Target, a DUF1364 domain-containing protein from Ralstonia mannitolilytica: MTYRDRKLLSVIHELPCMNCGIHGMTQAAHRNEGKGMGIKTSDALVAALCVDCHRELDSGKNWLREERRDFWNRMYVKTMQQLIERGLIEVAK

Starting nanobody: QVQLVESGGGLVQPGGSLRLSCAASGSPFYIRNYGWYRQAPGKQRELVAHIIAASRTNYADSVKGRFTISRDNAKNTVYLQMNSLKPEDTAVYYCNEAEIEYIDRNDQPPLRTRSWGQGTQVTVSS

Predicted starting complex, target first:
């Protein structure tokens, strides 16, 4: 069963892009598990990326697989830090 | 891994112009963030300009209005156009690739360098 959370995805829009810092255009970029499968991963595995950076990650040419994975991972770490530090998510009681 | 090679340095008279080039290789160019830094003898390396992703630019106060950073995605190359050069612009100029680092509640966090080029010498002298 894959975790889905519409509220989490909606608060991603409030973050700047973790790559370029632009505000107001941020999307939830799900972790890609396999090329050509089209399977969307857990909503807990999203990175905050603007439209242009998200498109390049998903459709850009000349990525080595490891570089694409590493790039997404670095953006994810920043996303989780910002969600918590800005108070957009918090530990449940 | 991004490899960076600078070129275009040289000797120029005050008031002259130079264009530095930074050829990037090894990974997608357009999504990455690049900058130019300079280091004069006995001084710390300092930011000159950076270009974030497609086109967002920022400049040190000392070069604003005289220098322009740009990128050519087809050639995987970052440029620094330097106009109205002064003797105090004399330094080794380095290209870097960097990543925005978010630190606590800082809305303008510093860039963290991931790769440096080898440098190119610019000398402005009468």
């Amino acid at each position: 069963m894959t975790y889905r959370d519409r509220k989490l995805l909606s608060v991603i829009h409030e973050l700047p892009c973790m790559n370029c810092g632009i505000h107001g255009m941020t999307q939830a970029a799900h972790r890609n598990e396999g090329k050509g499968m089209g399977i969307k991963t857990s909503d807990a595995l999203v990175a905050a990326l603007c439209v242009d950076c998200h498109r390049e990650l998903d459709s850009g040419k000349n990525w080595l697989r490891e570089e694409r994975r590493d790039f997404w991972n670095r953006m994810y770490v920043k996303t989780m830090q910002q969600l918590i530090e800005r108070g957009l998510i918090e530990v449940a009681k | 891994q991004v490899q960076l090679v600078e070129s275009g340095g040289g000797l120029v008279q005050p008031g002259g112009s130079l264009r530095l080039s930074c050829a990037a290789s090894g990974s997608p160019f357009y999504i990455r963030n690049y900058g130019w830094y300079r280091q004069a003898p006995g001084k710390q390396r300092e930011l000159v300009a950076h270009i974030i992703a497609a086109s967002r630019t920022n400049y040190a106060d000392s070069v604003k209005g005289r220098f322009t950073i740009s990128r050519d995605n087809a050639k995987n190359t970052v440029y620094l156009q330097m106009n109205s050069l002064k003797p105090e612009d004399t330094a080794v100029y380095y290209c870097n690739e960097a990543e925005i680092e978010y630190i606590d509640r800082n809305d303008q966090p510093p860039l963290r360098t991931r790769s440096w080029g080898q440098g190119t010498q610019v000398t402005v002298s009468s």

The site combines the target's P16–H23 loop, its loop residues N62 and W63, and helices bearing acidic D52, E56 and E67, nonpolar C53 and F71, and basic R74, K78 and R86. The nanobody initially sets I31 of CDR1 among target C53, E56, W63 and F71, while E99 of CDR3 pairs with target R74 and K78. Numbering runs sequentially along each chain, without an antibody scheme. All structures and binding effects here come from computation, not measurement.

## Candidate 1

What happens when the binder takes I31M, I52G, R105P and P110V together?

Computed binding stays about level, so the starting design remains the baseline. M31 keeps isoleucine's contacts, G52 gives up target C20, and positions 105 and 110 still lack a lasting partner. As the binder shifts, its D107 gains a salt bridge to target R86, while its R56 loses a hydrogen bond to the target's C20 backbone. Gains and losses may cancel.

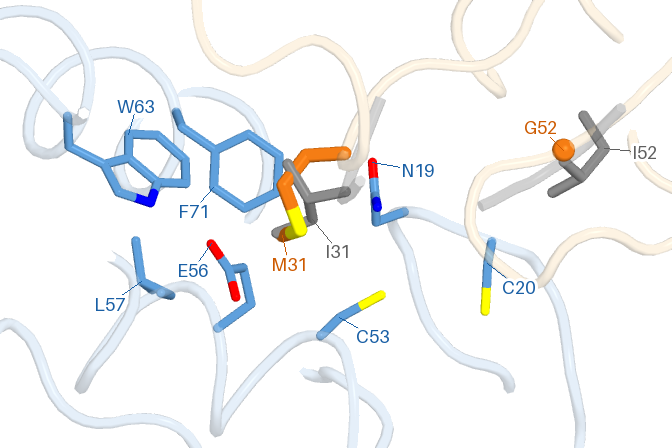
I31M and I52G, with old side chains gray, new ones orange, and target residues including C20, W63 and F71 blue. Throughout, dashed lines are the polar contacts of just the one model drawn; the text follows the consensus of the predictions, so the two can differ.

## Candidate 2

How does trimming CDR1 with Y30A affect the prediction?

The candidate comes out ahead, and Y30A is carried into the new baseline. Tyrosine hydrogen-bonds to the target's D52 backbone and rests against its E56, whereas alanine only grazes E56. Lost contacts do not explain a gain, though the bulky ring may have hindered the loop's fit.

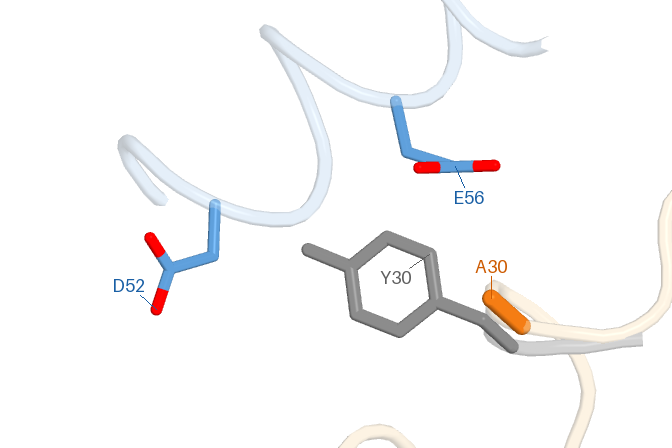
Y30A beside target D52 and E56.

## Candidate 3

Does exchanging isomers in CDR1, I31L, matter?

Yes, computed binding goes down. Leucine keeps the backbone hydrogen bond to target N19 and the packing against C53, E56, L57, W63 and F71, and binder P28 gains contact with target E67. The contacts leave the decline unexplained, but isoleucine's branching close to the backbone may fit better.

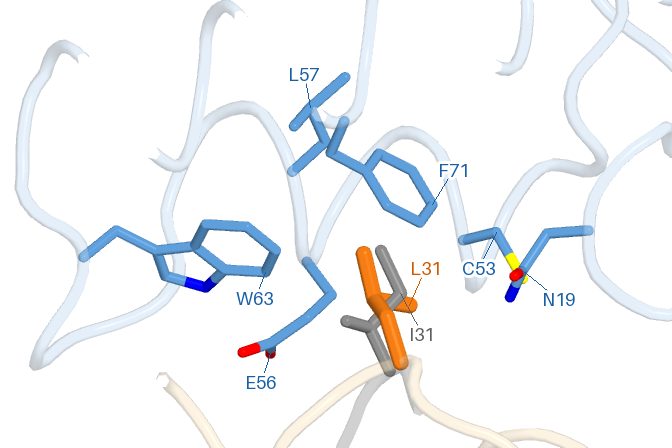
I31L among target N19, C53, E56, L57, W63 and F71.

## Candidate 4

What does a positive charge in CDR1, S27K, do?

The modelled interface deteriorates. Serine brushes target E67, and lysine merely skims that residue and N62 without forming a salt bridge. Binder R105 also ends up near target R86, where repulsion may contribute.

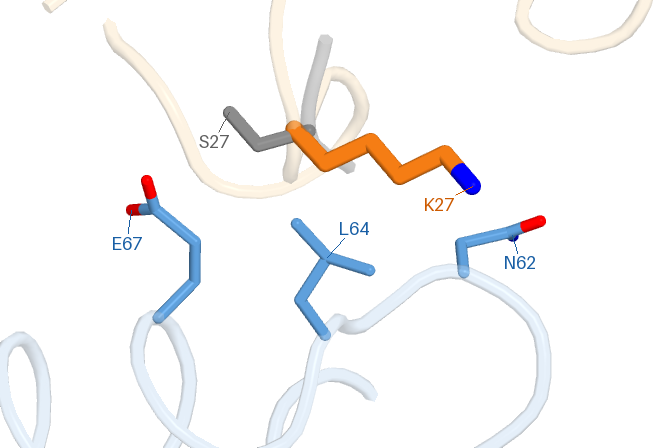
S27K near target N62, L64 and E67.

## Candidate 5

How does CDR3 fare with E99Y, I103F, R105Y and R114Q?

This candidate comes out far behind in the prediction. Y99 forfeits the salt bridges to target R74 and K78, and binder I100 loses its backbone hydrogen bond to K78. F103 still lies against target P16 and M18, Y105 grazes target E85, and Q114 has no stable partner. Losing the charge pairing is a likely cause, though no swap is isolated here.

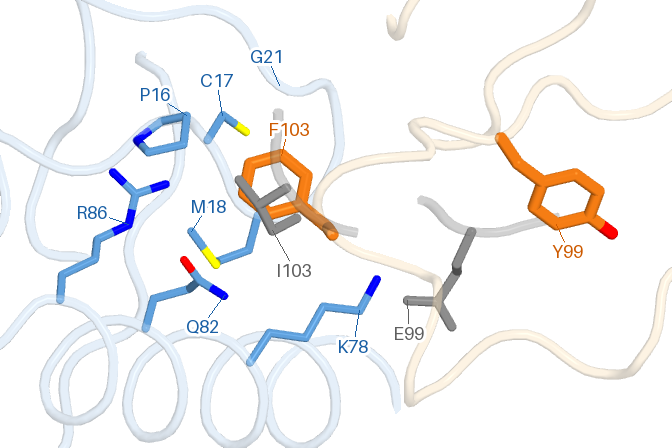
I103F and E99Y with target residues including P16, M18 and K78.

## Candidate 6

What follows from removing a CDR3 charge with R114Y?

The predicted effect is negative. Arginine sits near the similarly charged target R74, while tyrosine makes no lasting contact. Binder E99 stops packing against R74, although binder S27 gains hydrogen bonds to target N62 and E67. Arginine may help position the loop despite the apparent repulsion.

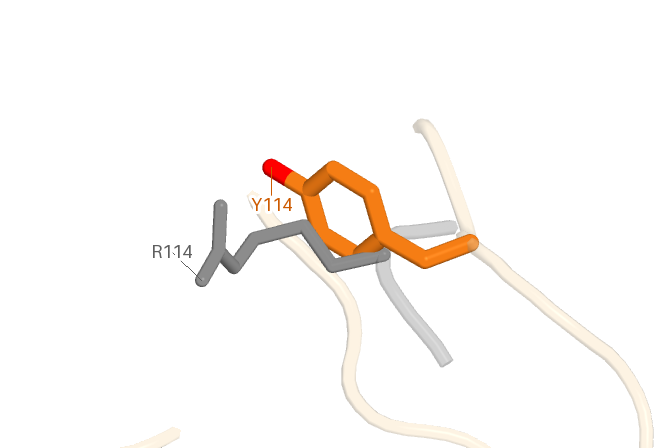
R114Y, with the old binder laid onto the new pose and no target residue near enough to draw.

## Candidate 7

Does enlarging a CDR3 side chain with A98I change anything?

It sends computed binding down. Neither side chain holds a target contact, so the effect is probably indirect. Binder E99 again stops packing against target R74, and binder R112 replaces R114 near that positive charge. A new salt bridge from binder D104 to target R86 apparently does not compensate.

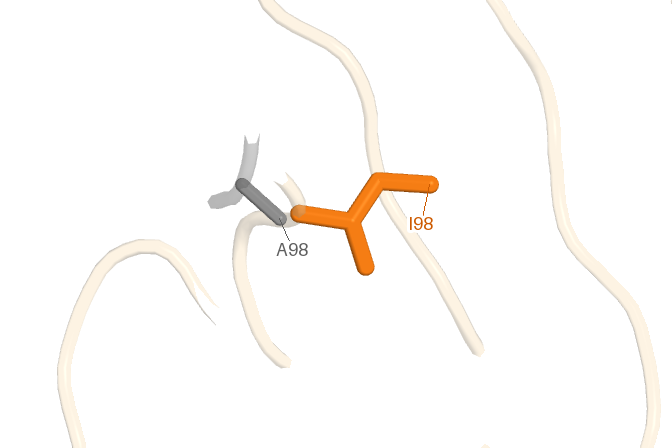
A98I, with no target residue near enough to draw.

## Candidate 8

What if R32I makes a charged CDR1 position hydrophobic?

Computed binding drops steeply. R32 lies near target R74, so removing its charge might seem helpful, yet the candidate cannot be placed reliably on the target. Arginine may support the loop's shape in a way its target contacts do not reveal.

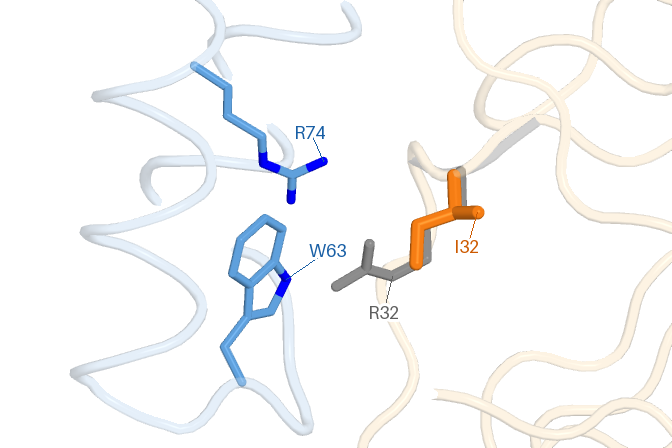
R32I with target W63 and R74.

## Candidate 9

How does the CDR3 swap I103F do alone?

The prediction is essentially unchanged, and the baseline keeps isoleucine. The ring retains target P16 and M18 and reaches K78 and Q82, while its backbone hydrogen-bonds to target R86. Extra contacts need not raise predicted binding. This also suggests that candidate 5 suffers mainly from its other swaps.

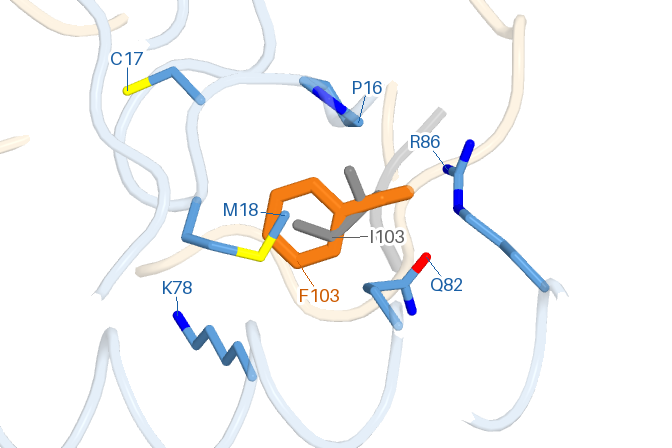
I103F among target P16, M18, K78, Q82 and R86.

## Candidate 10

What comes of combining S27G in CDR1 with I100F, I103A and R114W in CDR3?

The combination falls behind in the prediction. F100 keeps target C20 and adds G21, but loses the backbone hydrogen bond to K78. A103 lets go of target P16 and M18, W114 finds no lasting partner, and G27 still skims target E67. Binder I31 also loses target C53, so the cost may be spread across the interface.

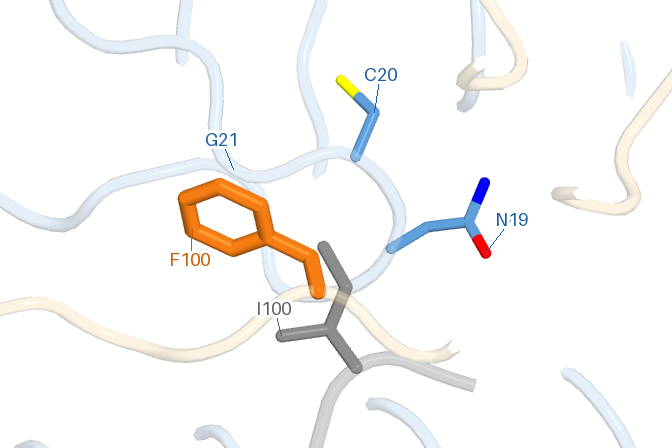
I100F beside target N19, C20 and G21.

## Candidate 11

Where do S27W, P28K, I103V and R114W leave the binder?

The predicted effect is strongly negative, and no dependable bound arrangement emerges. In the baseline, binder P28 rests on target N62 and W63, and binder I103 on target P16 and M18. Replacing rigid proline while adding a bulky neighbour could disturb CDR1, but the swaps cannot be separated.

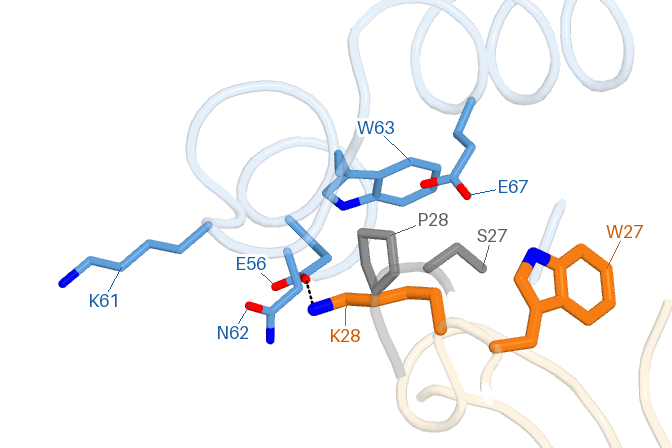
P28K and S27W with target residues including N62, W63 and E67.

## Candidate 12

What is the effect of N33T, one polar CDR1 residue for another?

Computed binding declines. Asparagine hydrogen-bonds to the backbone of target N19, whereas threonine holds no consistent contact. Its shorter, branched side chain probably cannot reach the same partner.

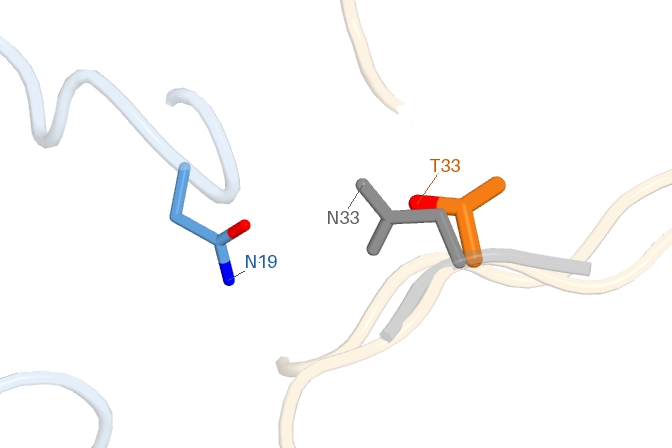
N33T beside target N19.

## Candidate 13

How do S27Y, A53K, E99W and I100Y, spanning all three CDRs, work out?

The modelled interface deteriorates sharply. W99 only brushes target R74 and K78, where glutamate forms salt bridges, and Y100 loses both target C20 and the bond to K78. Y27 does settle against target N62, while binder K53 and E97 gain salt bridges to target D52 and R74, respectively. The losses at 99 and 100 plausibly outweigh these gains.

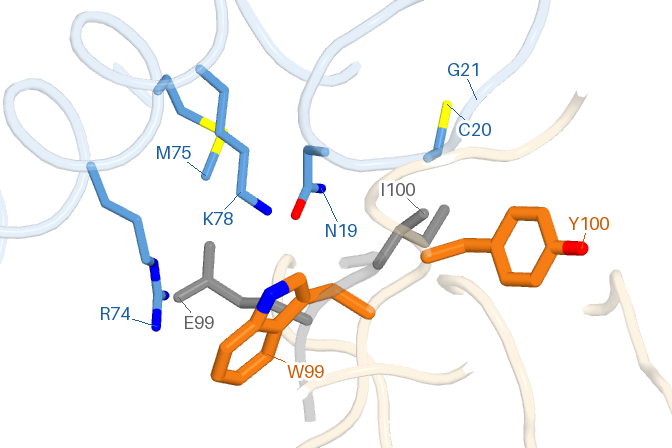
I100Y and E99W with target residues including C20, R74 and K78.

## Candidate 14

What does a polar side chain in CDR1, I31N, bring?

It brings a large fall in computed binding, and the binder's placement becomes uncertain. Isoleucine nestles among target C53, E56, L57, W63 and F71. Burying an amide in such largely nonpolar surroundings would probably leave its hydrogen-bonding groups unsatisfied.

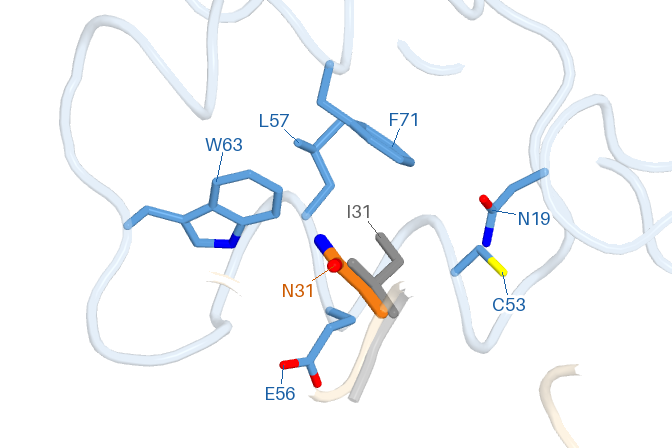
I31N laid onto the earlier design's pose, among target residues including C53, L57, W63 and F71.

## Candidate 15

How does the binder respond to P28E, R32F, I52L and I103L?

It lands far behind in the prediction, with no trustworthy model of the complex. The swaps alter residues facing target W63, R74, C20 and M18, respectively. Since R32I alone has a similar effect, losing that arginine is a reasonable suspect, though the other swaps may contribute.

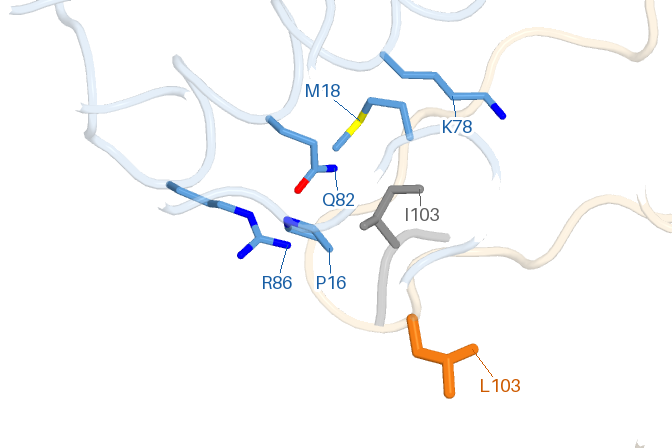
I103L laid onto the earlier design's pose, near target P16, M18, K78, Q82 and R86.

## Candidate 16

What results from A53S and A54S in CDR2 with I100F and P110V in CDR3?

The modelled interface improves greatly, and all four swaps enter the baseline. In a shifted pose, F100 trades isoleucine's contact with target C20 for P16, M18, N19, G21 and Q82. Its backbone keeps the hydrogen bond to target K78 and adds one to the backbone of target N19. S54 now meets target D52, S53 loosens its contact with target C20, and position 110 stays unengaged. Elsewhere, binder S27 and P28 engage target E67, while binder R56 loses its bond to target C20.

The ring's broad fit against the target loop may help, but it cannot take sole credit: I100F sits differently in candidate 10, which falls behind.

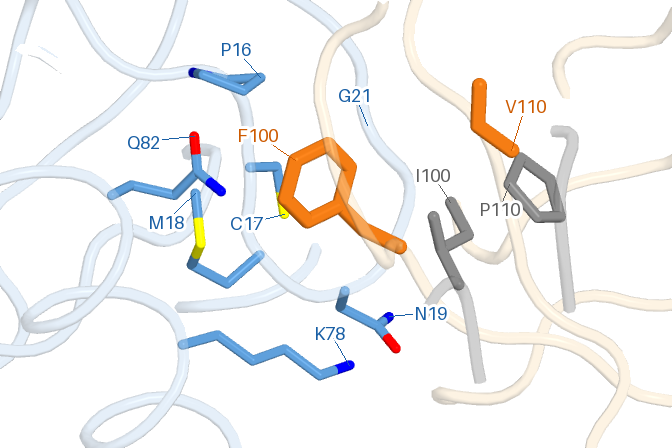
I100F and P110V with target residues including P16, M18, N19, K78 and Q82.

## What the target wants

The best design is candidate 16, which carries Y30A, A53S, A54S, I100F and P110V and is predicted to be far ahead of the start, with a confidently modelled interface.

Its sequence: QVQLVESGGGLVQPGGSLRLSCAASGSPFAIRNYGWYRQAPGKQRELVAHIISSSRTNYADSVKGRFTISRDNAKNTVYLQMNSLKPEDTAVYYCNEAEFEYIDRNDQPVLRTRSWGQGTQVTVSS

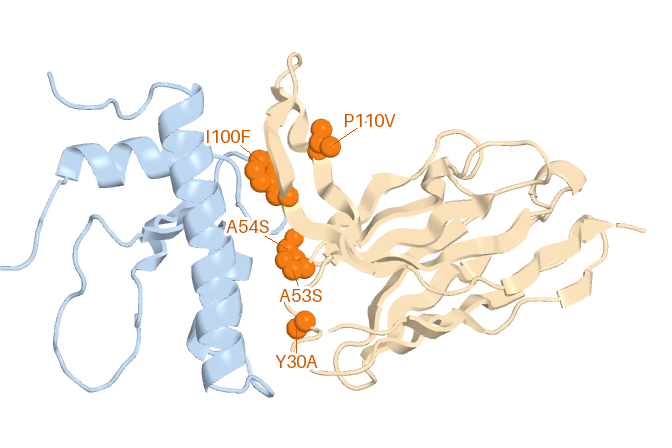
The whole final complex, with the target pale blue, the binder pale orange and side chains that differ from the start as orange spheres.

In the binder's CDR1, the predictions favor small A30 over tyrosine, hydrophobic I31 against target W63 and F71, and N33 reaching the target's N19 backbone. At position 31, methionine appears tolerated in combination, leucine does worse and asparagine much worse. Binder S27 and P28 suit the edge formed by target N62, W63 and E67.

In CDR3, they favor acidic E99 facing target R74 and K78, and hydrophobic residues at 100 and 103 along the target's P16–G21 stretch, with the backbone at 100 bonded to K78. F100 is favored in the company of S53, S54 and V110, while isoleucine and phenylalanine serve about equally at 103.

The predictions argue against lysine at binder position 27, added bulk at 98 and, on evidence from combined swaps only, aromatic rings at 99. They also favor keeping binder R32 and R114, because every candidate that replaces either falls behind, however unwelcome a positive charge near target R74 may look.